Engineer: A tryptophan sits in a loop at this site, surrounded by many charged side chains. It belongs to our target, a histidine phosphatase family protein from Nitriliruptoria, and the binder is an antibody Fv.

Target sequence: MPLLLLRHVHAGDRRSWDGDDRRRPASERGRRQAVGIVEQYADLPVRRILTSPYTRCVESVEPLAAARGVEVERDDALAEGVPLDVVHRLFAQAGPDAVLCSHGDVIGMVVRDLHDRGVDVGGPDGLRWAKGSTWLLAGADPRRPASVRYLPPPQRP

Starting Fv: VH: QVQLQQSGPELVRPGVSVKISCKGSGYTFTEYHMHWVKQSHAKSLEWIGVFIIGVDITNYNQKFKGRATMTVDKSSSTAYMELARLTSEDSAIYYCARAFFLDDFLGVMDYWGQGTSVTVSS VL: DIVLTQSPASLAVSLGQRATISCRASESLDLDGISLLNWFQQKPGQPPKLLISAASDLESGVPARFIGSGSGTDFSLNIHPVEEDDTAMYFCQQYFLGRFTFGGGTKLEIK

Structure prediction before any mutation:
Amino acid sequence: MPLLLLRHVHAGDRRSWDGDDRRRPASERGRRQAVGIVEQYADLPVRRILTSPYTRCVESVEPLAAARGVEVERDDALAEGVPLDVVHRLFAQAGPDAVLCSHGDVIGMVVRDLHDRGVDVGGPDGLRWAKGSTWLLAGADPRRPASVRYLPPPQRP
Amino acid sequence: QVQLQQSGPELVRPGVSVKISCKGSGYTFTEYHMHWVKQSHAKSLEWIGVFIIGVDITNYNQKFKGRATMTVDKSSSTAYMELARLTSEDSAIYYCARAFFLDDFLGVMDYWGQGTSVTVSS
Amino acid sequence: DIVLTQSPASLAVSLGQRATISCRASESLDLDGISLLNWFQQKPGQPPKLLISAASDLESGVPARFIGSGSGTDFSLNIHPVEEDDTAMYFCQQYFLGRFTFGGGTKLEIK
Repeated sequence: MPLLLLRHVHAGDRRSWDGDDRRRPASERGRRQAVGIVEQYADLPVRRILTSPYTRCVESVEPLAAARGVEVERDDALAEGVPLDVVHRLFAQAGPDAVLCSHGDVIGMVVRDLHDRGVDVGGPDGLRWAKGSTWLLAGADPRRPASVRYLPPPQRP
Repeated sequence: QVQLQQSGPELVRPGVSVKISCKGSGYTFTEYHMHWVKQSHAKSLEWIGVFIIGVDITNYNQKFKGRATMTVDKSSSTAYMELARLTSEDSAIYYCARAFFLDDFLGVMDYWGQGTSVTVSS
Repeated sequence: DIVLTQSPASLAVSLGQRATISCRASESLDLDGISLLNWFQQKPGQPPKLLISAASDLESGVPARFIGSGSGTDFSLNIHPVEEDDTAMYFCQQYFLGRFTFGGGTKLEIK
């Protein structure tokens, strides 16, 4: 039943990228994180995968999509810069067991809104959303989840 | 050389609308985004909103939502901001400012237009 | 809305001395190890010019005598040594989570 909010994996530095930032890909470290997300999600239900159309976001979920036999759905409502009400409309449409891959500003905005509404996100230290991390929103309504849980980026030895 | 050229001064009566243009040159217009900012007579700066170019999504300051309308014409590399139902409190200088995201946060407003003076008088 | 309070509203500083401008936020601007605060300079008759992003990152072409510091809710802009060309209004601006507000500004004059 959970909604999984994934921040895209590591993708290098915008200032070092030549060209359209929407096409900046996952880094080699980021691609390893995307593979690690497959393992991290092994015991979680995944029915749909929605992602920001930006290359780094699509690449964050491609290994998971392949492993679970689920298509990657691009949605502009997950792009960077979108306001909270746009994201909340997508929550209503996503249905159960969805993975939503987006950007730090969007993930941060959602988590901060939950905190401001009194959801326990883990105190001051709970306001985190590292690249490649996941927030699991449990319950029937992801706008008012029964609980939330932070999954840090996949570790590598 | 990045340049943002805004339309000229407006003198209008209360209750009408004004539409301000901002033409970008010297860069790839669709790779950046456009903010609009008001500066009142007290020199205070107030954010109106941003148009996220490419995905064409708008984010407005709640104070201006419903009165301000931001649009973009990609073929002419021009952003527009229309402000409706003007009052004397809307008399100000209005700026466009381009921006890009750094590390997923939109905050680098690196080039600004010259400003458009709007005067609302009865 | 996050309120930014600048102090002082104006200051006069002798050439070559230090000017210090304070910006206090109504809530923390720290996110993911970054303080989401900019500093702008606005000279008379001109649009604002970005000096510093992320509280302390100096923008290209801005002299090193402009130093931003702080985190959380307390930030400062130091100008040392102050030069005649520094006569301007200075604004802090936060960009926390898709909301954008400015401080009330500080007028710097050279004595």

What kind of evidence do we have?

Analyst: Every structure and every shift in binding is computed, and none is confirmed by measurement. HC and LC mark the antibody's heavy and light chains, each numbered sequentially, and other residues are the target's. Each variant is compared with the baseline, the best design so far.

Engineer: What does LC F96I+L97V do?

Analyst: Predicted binding is sharply reduced. In CDR-L3, LC Leu97 lies against target Gly108, Met109 and Arg112, while the shorter valine keeps only Arg112. LC position 96 grazes Arg112 either way. Lost reach along that helix is a plausible cause.

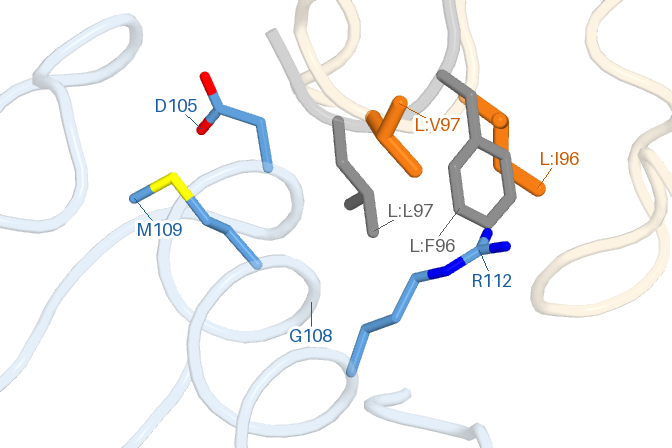
LC F96I+L97V beside target Gly108, Met109 and Arg112, with old side chains gray, new ones orange and target residues blue. Only one of the repeated predictions is pictured each time, with dashes for its possible hydrogen bonds; the description keeps to bonds found in a majority of the models.

Engineer: And HC F101N with LC D32L?

Analyst: The modelled interaction gets much weaker. HC Phe101 in CDR-H3 covers target Glu80 and Gly81. Asparagine hydrogen-bonds to Asp21 and Glu80 but leaves Gly81. In CDR-L1, LC Leu32 meets target Ala130 in place of the aspartate's salt bridge to Arg7. Either loss could be responsible.

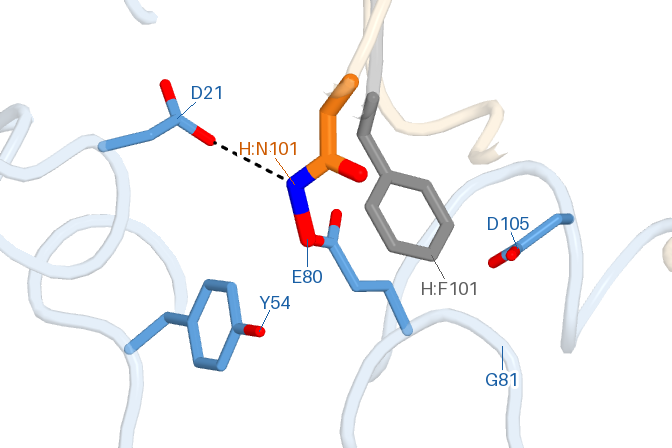
HC F101N near target Asp21, Glu80 and Gly81.

Engineer: What about LC D32F+L97F?

Analyst: Predicted binding is reduced. LC Phe32 trades the Arg7 salt bridge for contact with target Arg128, Trp129 and Ala130. LC Phe97 keeps the leucine's partners and adds Trp129, while HC Thr30 loses its backbone hydrogen bond to target Arg22. The added aromatic surface apparently fails to repay the polar losses.

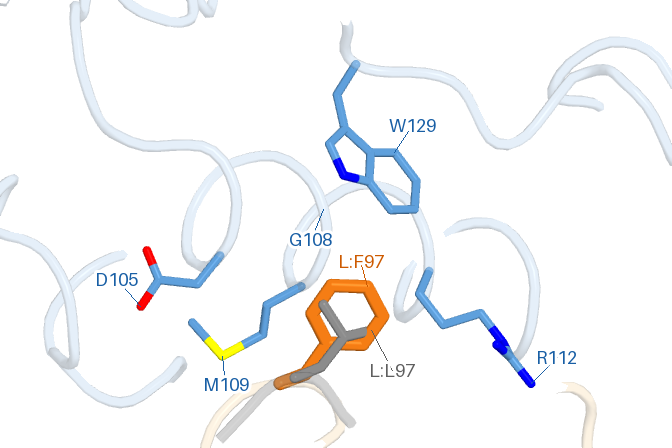
LC L97F with target Gly108, Met109, Arg112 and Trp129.

Engineer: How does HC D104K with LC L31R fare?

Analyst: It greatly weakens the modelled interaction, and no reliable pose emerges. In the baseline, HC Asp104 forms salt bridges with target Arg7 and Arg56 and hydrogen-bonds to His8 and His103, so lysine would probably be repelled there. Arginine also puts a charge where LC Leu31 rests on target Trp129.

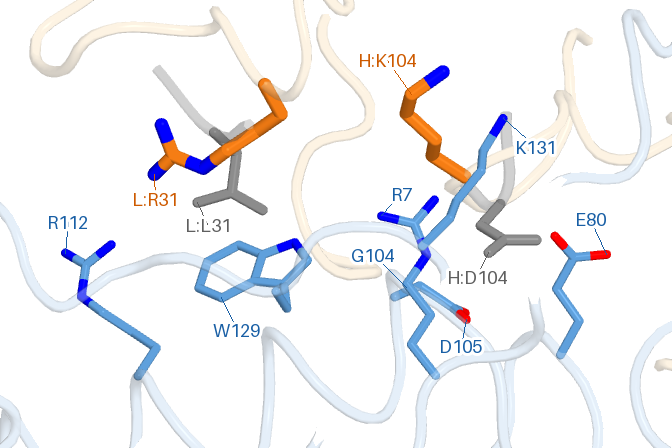
HC D104K and LC L31R with target Arg7, Trp129 and Lys131.

Engineer: What happens with HC I52N+G54R in CDR-H2?

Analyst: Predicted binding falls steeply, and the Fv's placement is uncertain. HC Ile52 sits against target Gly81, where the lack of a side chain lets a nonpolar group approach closely. Asparagine may suit that less, and the new arginine may be unwelcome near target Arg22, which HC Gly54 brushes.

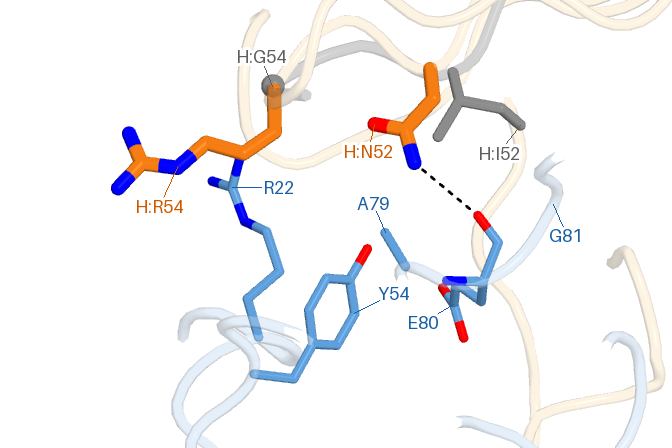
HC I52N+G54R near target Arg22 and Gly81.

Engineer: And HC V55S+D104N?

Analyst: The modelled interaction gets weaker. HC Val55 contacts target Asp76 and Ala79, whereas serine only skims the surface. HC Asn104 gives up the aspartate's salt bridges and hydrogen bonds, merely grazing target Arg7. That suggests the charge matters, though the serine may share the blame.

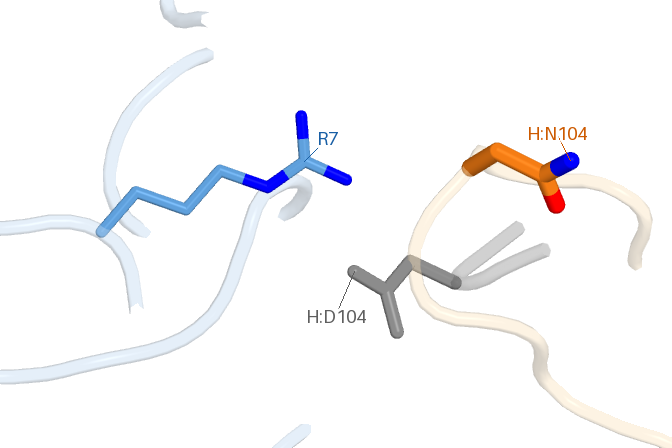
HC D104N near target Arg7, with the old binder laid onto the new pose.

Engineer: What comes of HC N59K+F105L with LC E27D?

Analyst: A large drop in predicted binding, with no trustworthy pose. In the baseline, HC Asn59 lightly touches target Gly81 and Pro83, HC Phe105 lies over Gly104 and Asp105, and LC Glu27 pairs with Arg112. Shorter side chains might miss those last contacts, but the effects can't be separated.

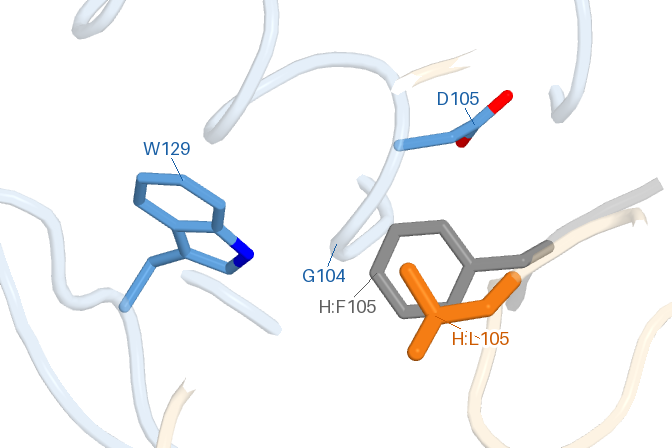
HC F105L with target Gly104, Asp105 and Trp129.

Engineer: How about HC I52R+D103N?

Analyst: Here the modelled interaction is far weaker, and the pose is unresolved. Arginine brings bulk and charge to the close approach of HC Ile52 to target Gly81. Asparagine removes the charge that pairs HC Asp103 with target Lys131. Both polar replacements at HC position 52 accompany large losses, though neither comes alone.

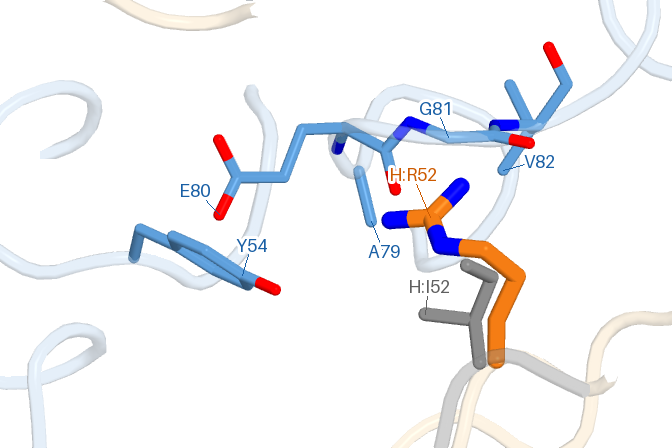
HC I52R near target Gly81 and Val82, with the variant laid onto the earlier design's pose.

Engineer: What does HC E31D+G107E give?

Analyst: Predicted binding is greatly reduced. In CDR-H1, HC Asp31 loses the glutamate's packing against target Asp20 but keeps the unfavorable like charge. HC position 107 has no stable target contact before or after. Elsewhere, HC Asp104 loosens its hold on target His8 and His103, so CDR-H3 may be disturbed indirectly.

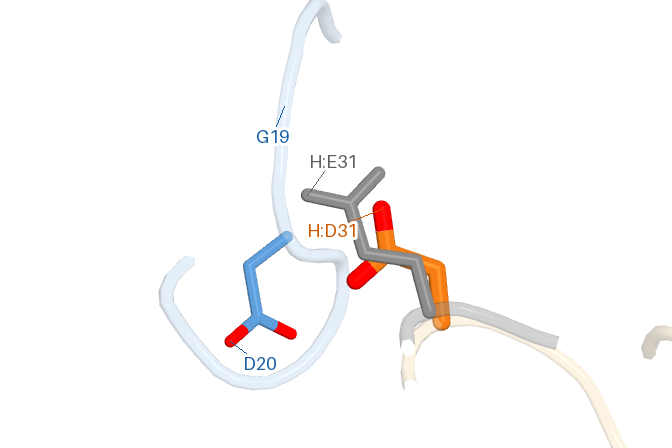
HC E31D beside target Gly19 and Asp20.

Engineer: And HC D103S with LC I34Y?

Analyst: Predicted binding is improved, and this becomes the baseline. HC Ser103 exchanges the salt bridge to target Lys131 for a backbone hydrogen bond to Arg7. LC position 34 stays out of steady contact. Meanwhile HC Phe105 gains target Arg7, HC His33 hydrogen-bonds to Glu80, and HC Asn59 to the Gly81 backbone. The loops may settle better, and the Asp103 charge is evidently dispensable here.

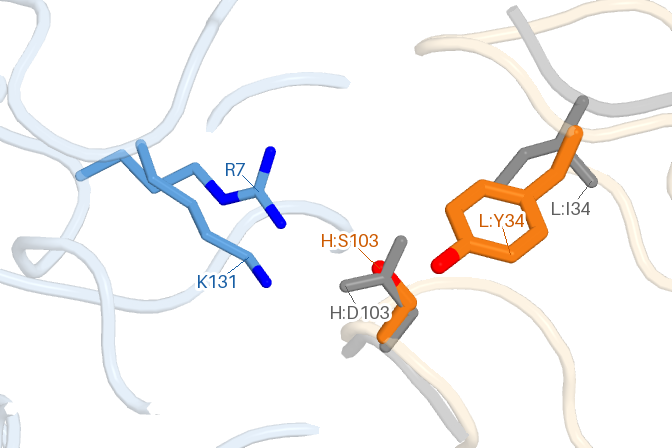
HC D103S and LC I34Y with target Arg7 and Lys131.

Engineer: What about HC E31N+F105H?

Analyst: Predicted binding is essentially unchanged, so the baseline stays. HC Asn31 keeps contact with target Asp20 without the like charge. HC His105 only brushes target Gly104, Asp105 and Trp129, where phenylalanine fits closely and also reaches Arg7. A gain and a loss may cancel.

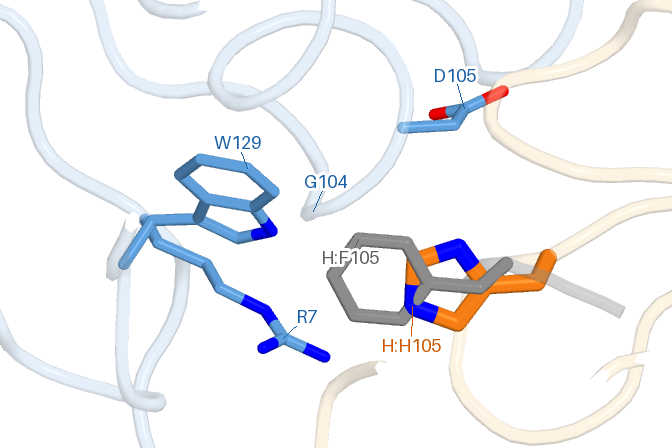
HC F105H with target Arg7, Gly104, Asp105 and Trp129.

Engineer: How does LC L31M+G33D do?

Analyst: The modelled interaction gets stronger, and both substitutions are carried forward. LC Met31 rests on target Trp129 as leucine does, and LC position 33 makes no steady contact either way. HC Ile57 gains target Val86, while HC Ser103 loses its Arg7 bond. Flexible methionine may fit the ring better, but the contacts don't clearly explain the gain.

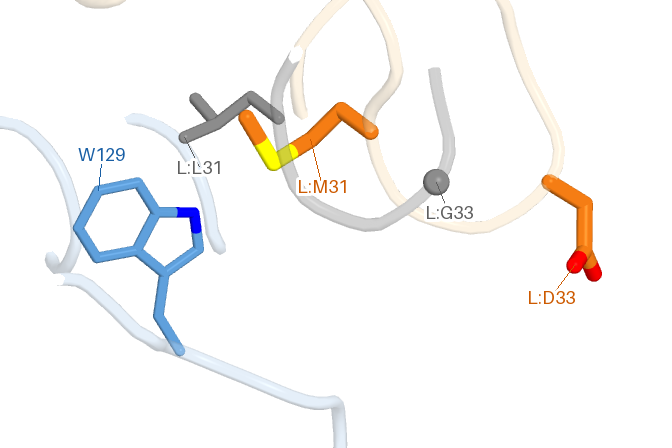
LC L31M+G33D near target Trp129.

Engineer: And HC H33F+G107L?

Analyst: Predicted binding stays about level, so the pair isn't adopted. HC His33 only grazes target Tyr54 and Glu80 in this baseline, while phenylalanine settles against Gly81. HC Leu107 finds no lasting partner. HC Ile52 gains target Val82, but HC Asn59 loses its Gly81 hydrogen bond, perhaps offsetting the new packing.

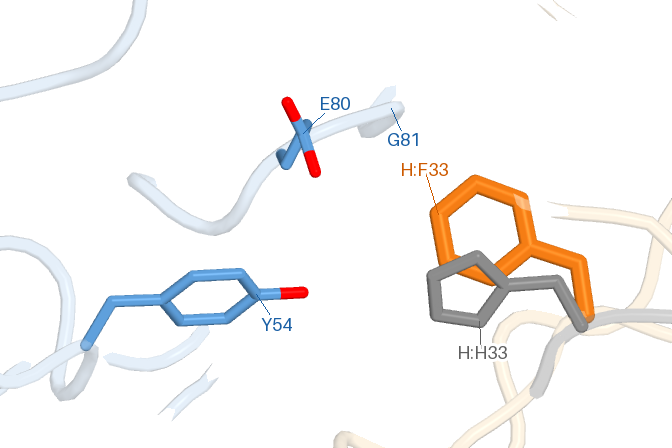
HC H33F near target Tyr54, Glu80 and Gly81.

Engineer: What if HC H33F+G107L is combined with LC D32E?

Analyst: Predicted binding is improved, and all three enter the baseline. Since the HC pair alone is neutral, LC D32E makes the difference in this background. Yet LC Glu32 only skims target Arg7, where aspartate forms a salt bridge. HC Phe33 again covers target Gly81, and Arg14 gains a salt bridge from HC Asp104 and a backbone hydrogen bond from HC Phe101. The longer acid may act by rearranging its neighbors.

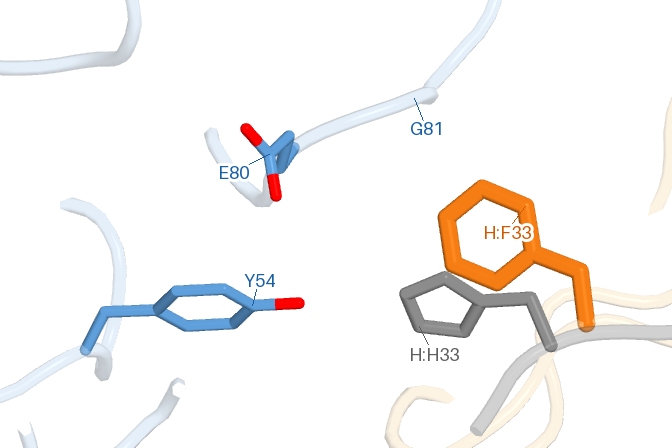
HC H33F with target Tyr54, Glu80 and Gly81.

Engineer: Which design is best overall?

Analyst: That one, carrying HC H33F+D103S+G107L and LC L31M+D32E+G33D+I34Y. Its predicted binding is far stronger than the start's, and its modelled interface is confident.

Final Fv: VH: QVQLQQSGPELVRPGVSVKISCKGSGYTFTEYFMHWVKQSHAKSLEWIGVFIIGVDITNYNQKFKGRATMTVDKSSSTAYMELARLTSEDSAIYYCARAFFLSDFLLVMDYWGQGTSVTVSS VL: DIVLTQSPASLAVSLGQRATISCRASESLDMEDYSLLNWFQQKPGQPPKLLISAASDLESGVPARFIGSGSGTDFSLNIHPVEEDDTAMYFCQQYFLGRFTFGGGTKLEIK

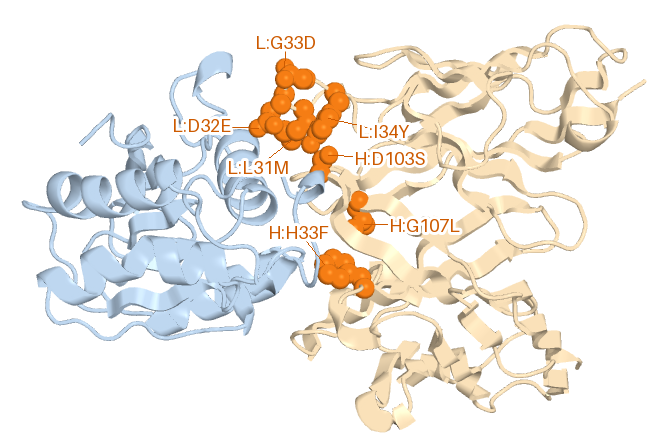
The final complex, with the target pale blue, the binder pale orange and side chains that differ from the start as orange spheres.

Engineer: So what does this target want from a binder?

Analyst: The predictions favor acids facing its basic residues: HC Asp104 with target Arg7, Arg14 and Lys131, and LC Glu27 with Arg112. They also favor an acid at LC position 32, even without a salt bridge, while serine serves at HC position 103.

Nonpolar side chains carry much of the rest. HC Phe33, Ile52, Val55, Ile57 and Phe101 cover the target surface around Gly81. HC Phe105 and LC Met31 meet target Trp129, and LC Leu97 spans the helix from Asp105 to Arg112.

The predictions argue against removing or reversing the HC Asp104 charge, putting polar residues at HC position 52 or 101, shortening LC Leu97, or making LC position 32 hydrophobic. Those warnings all come from combined substitutions, so each remains an inference.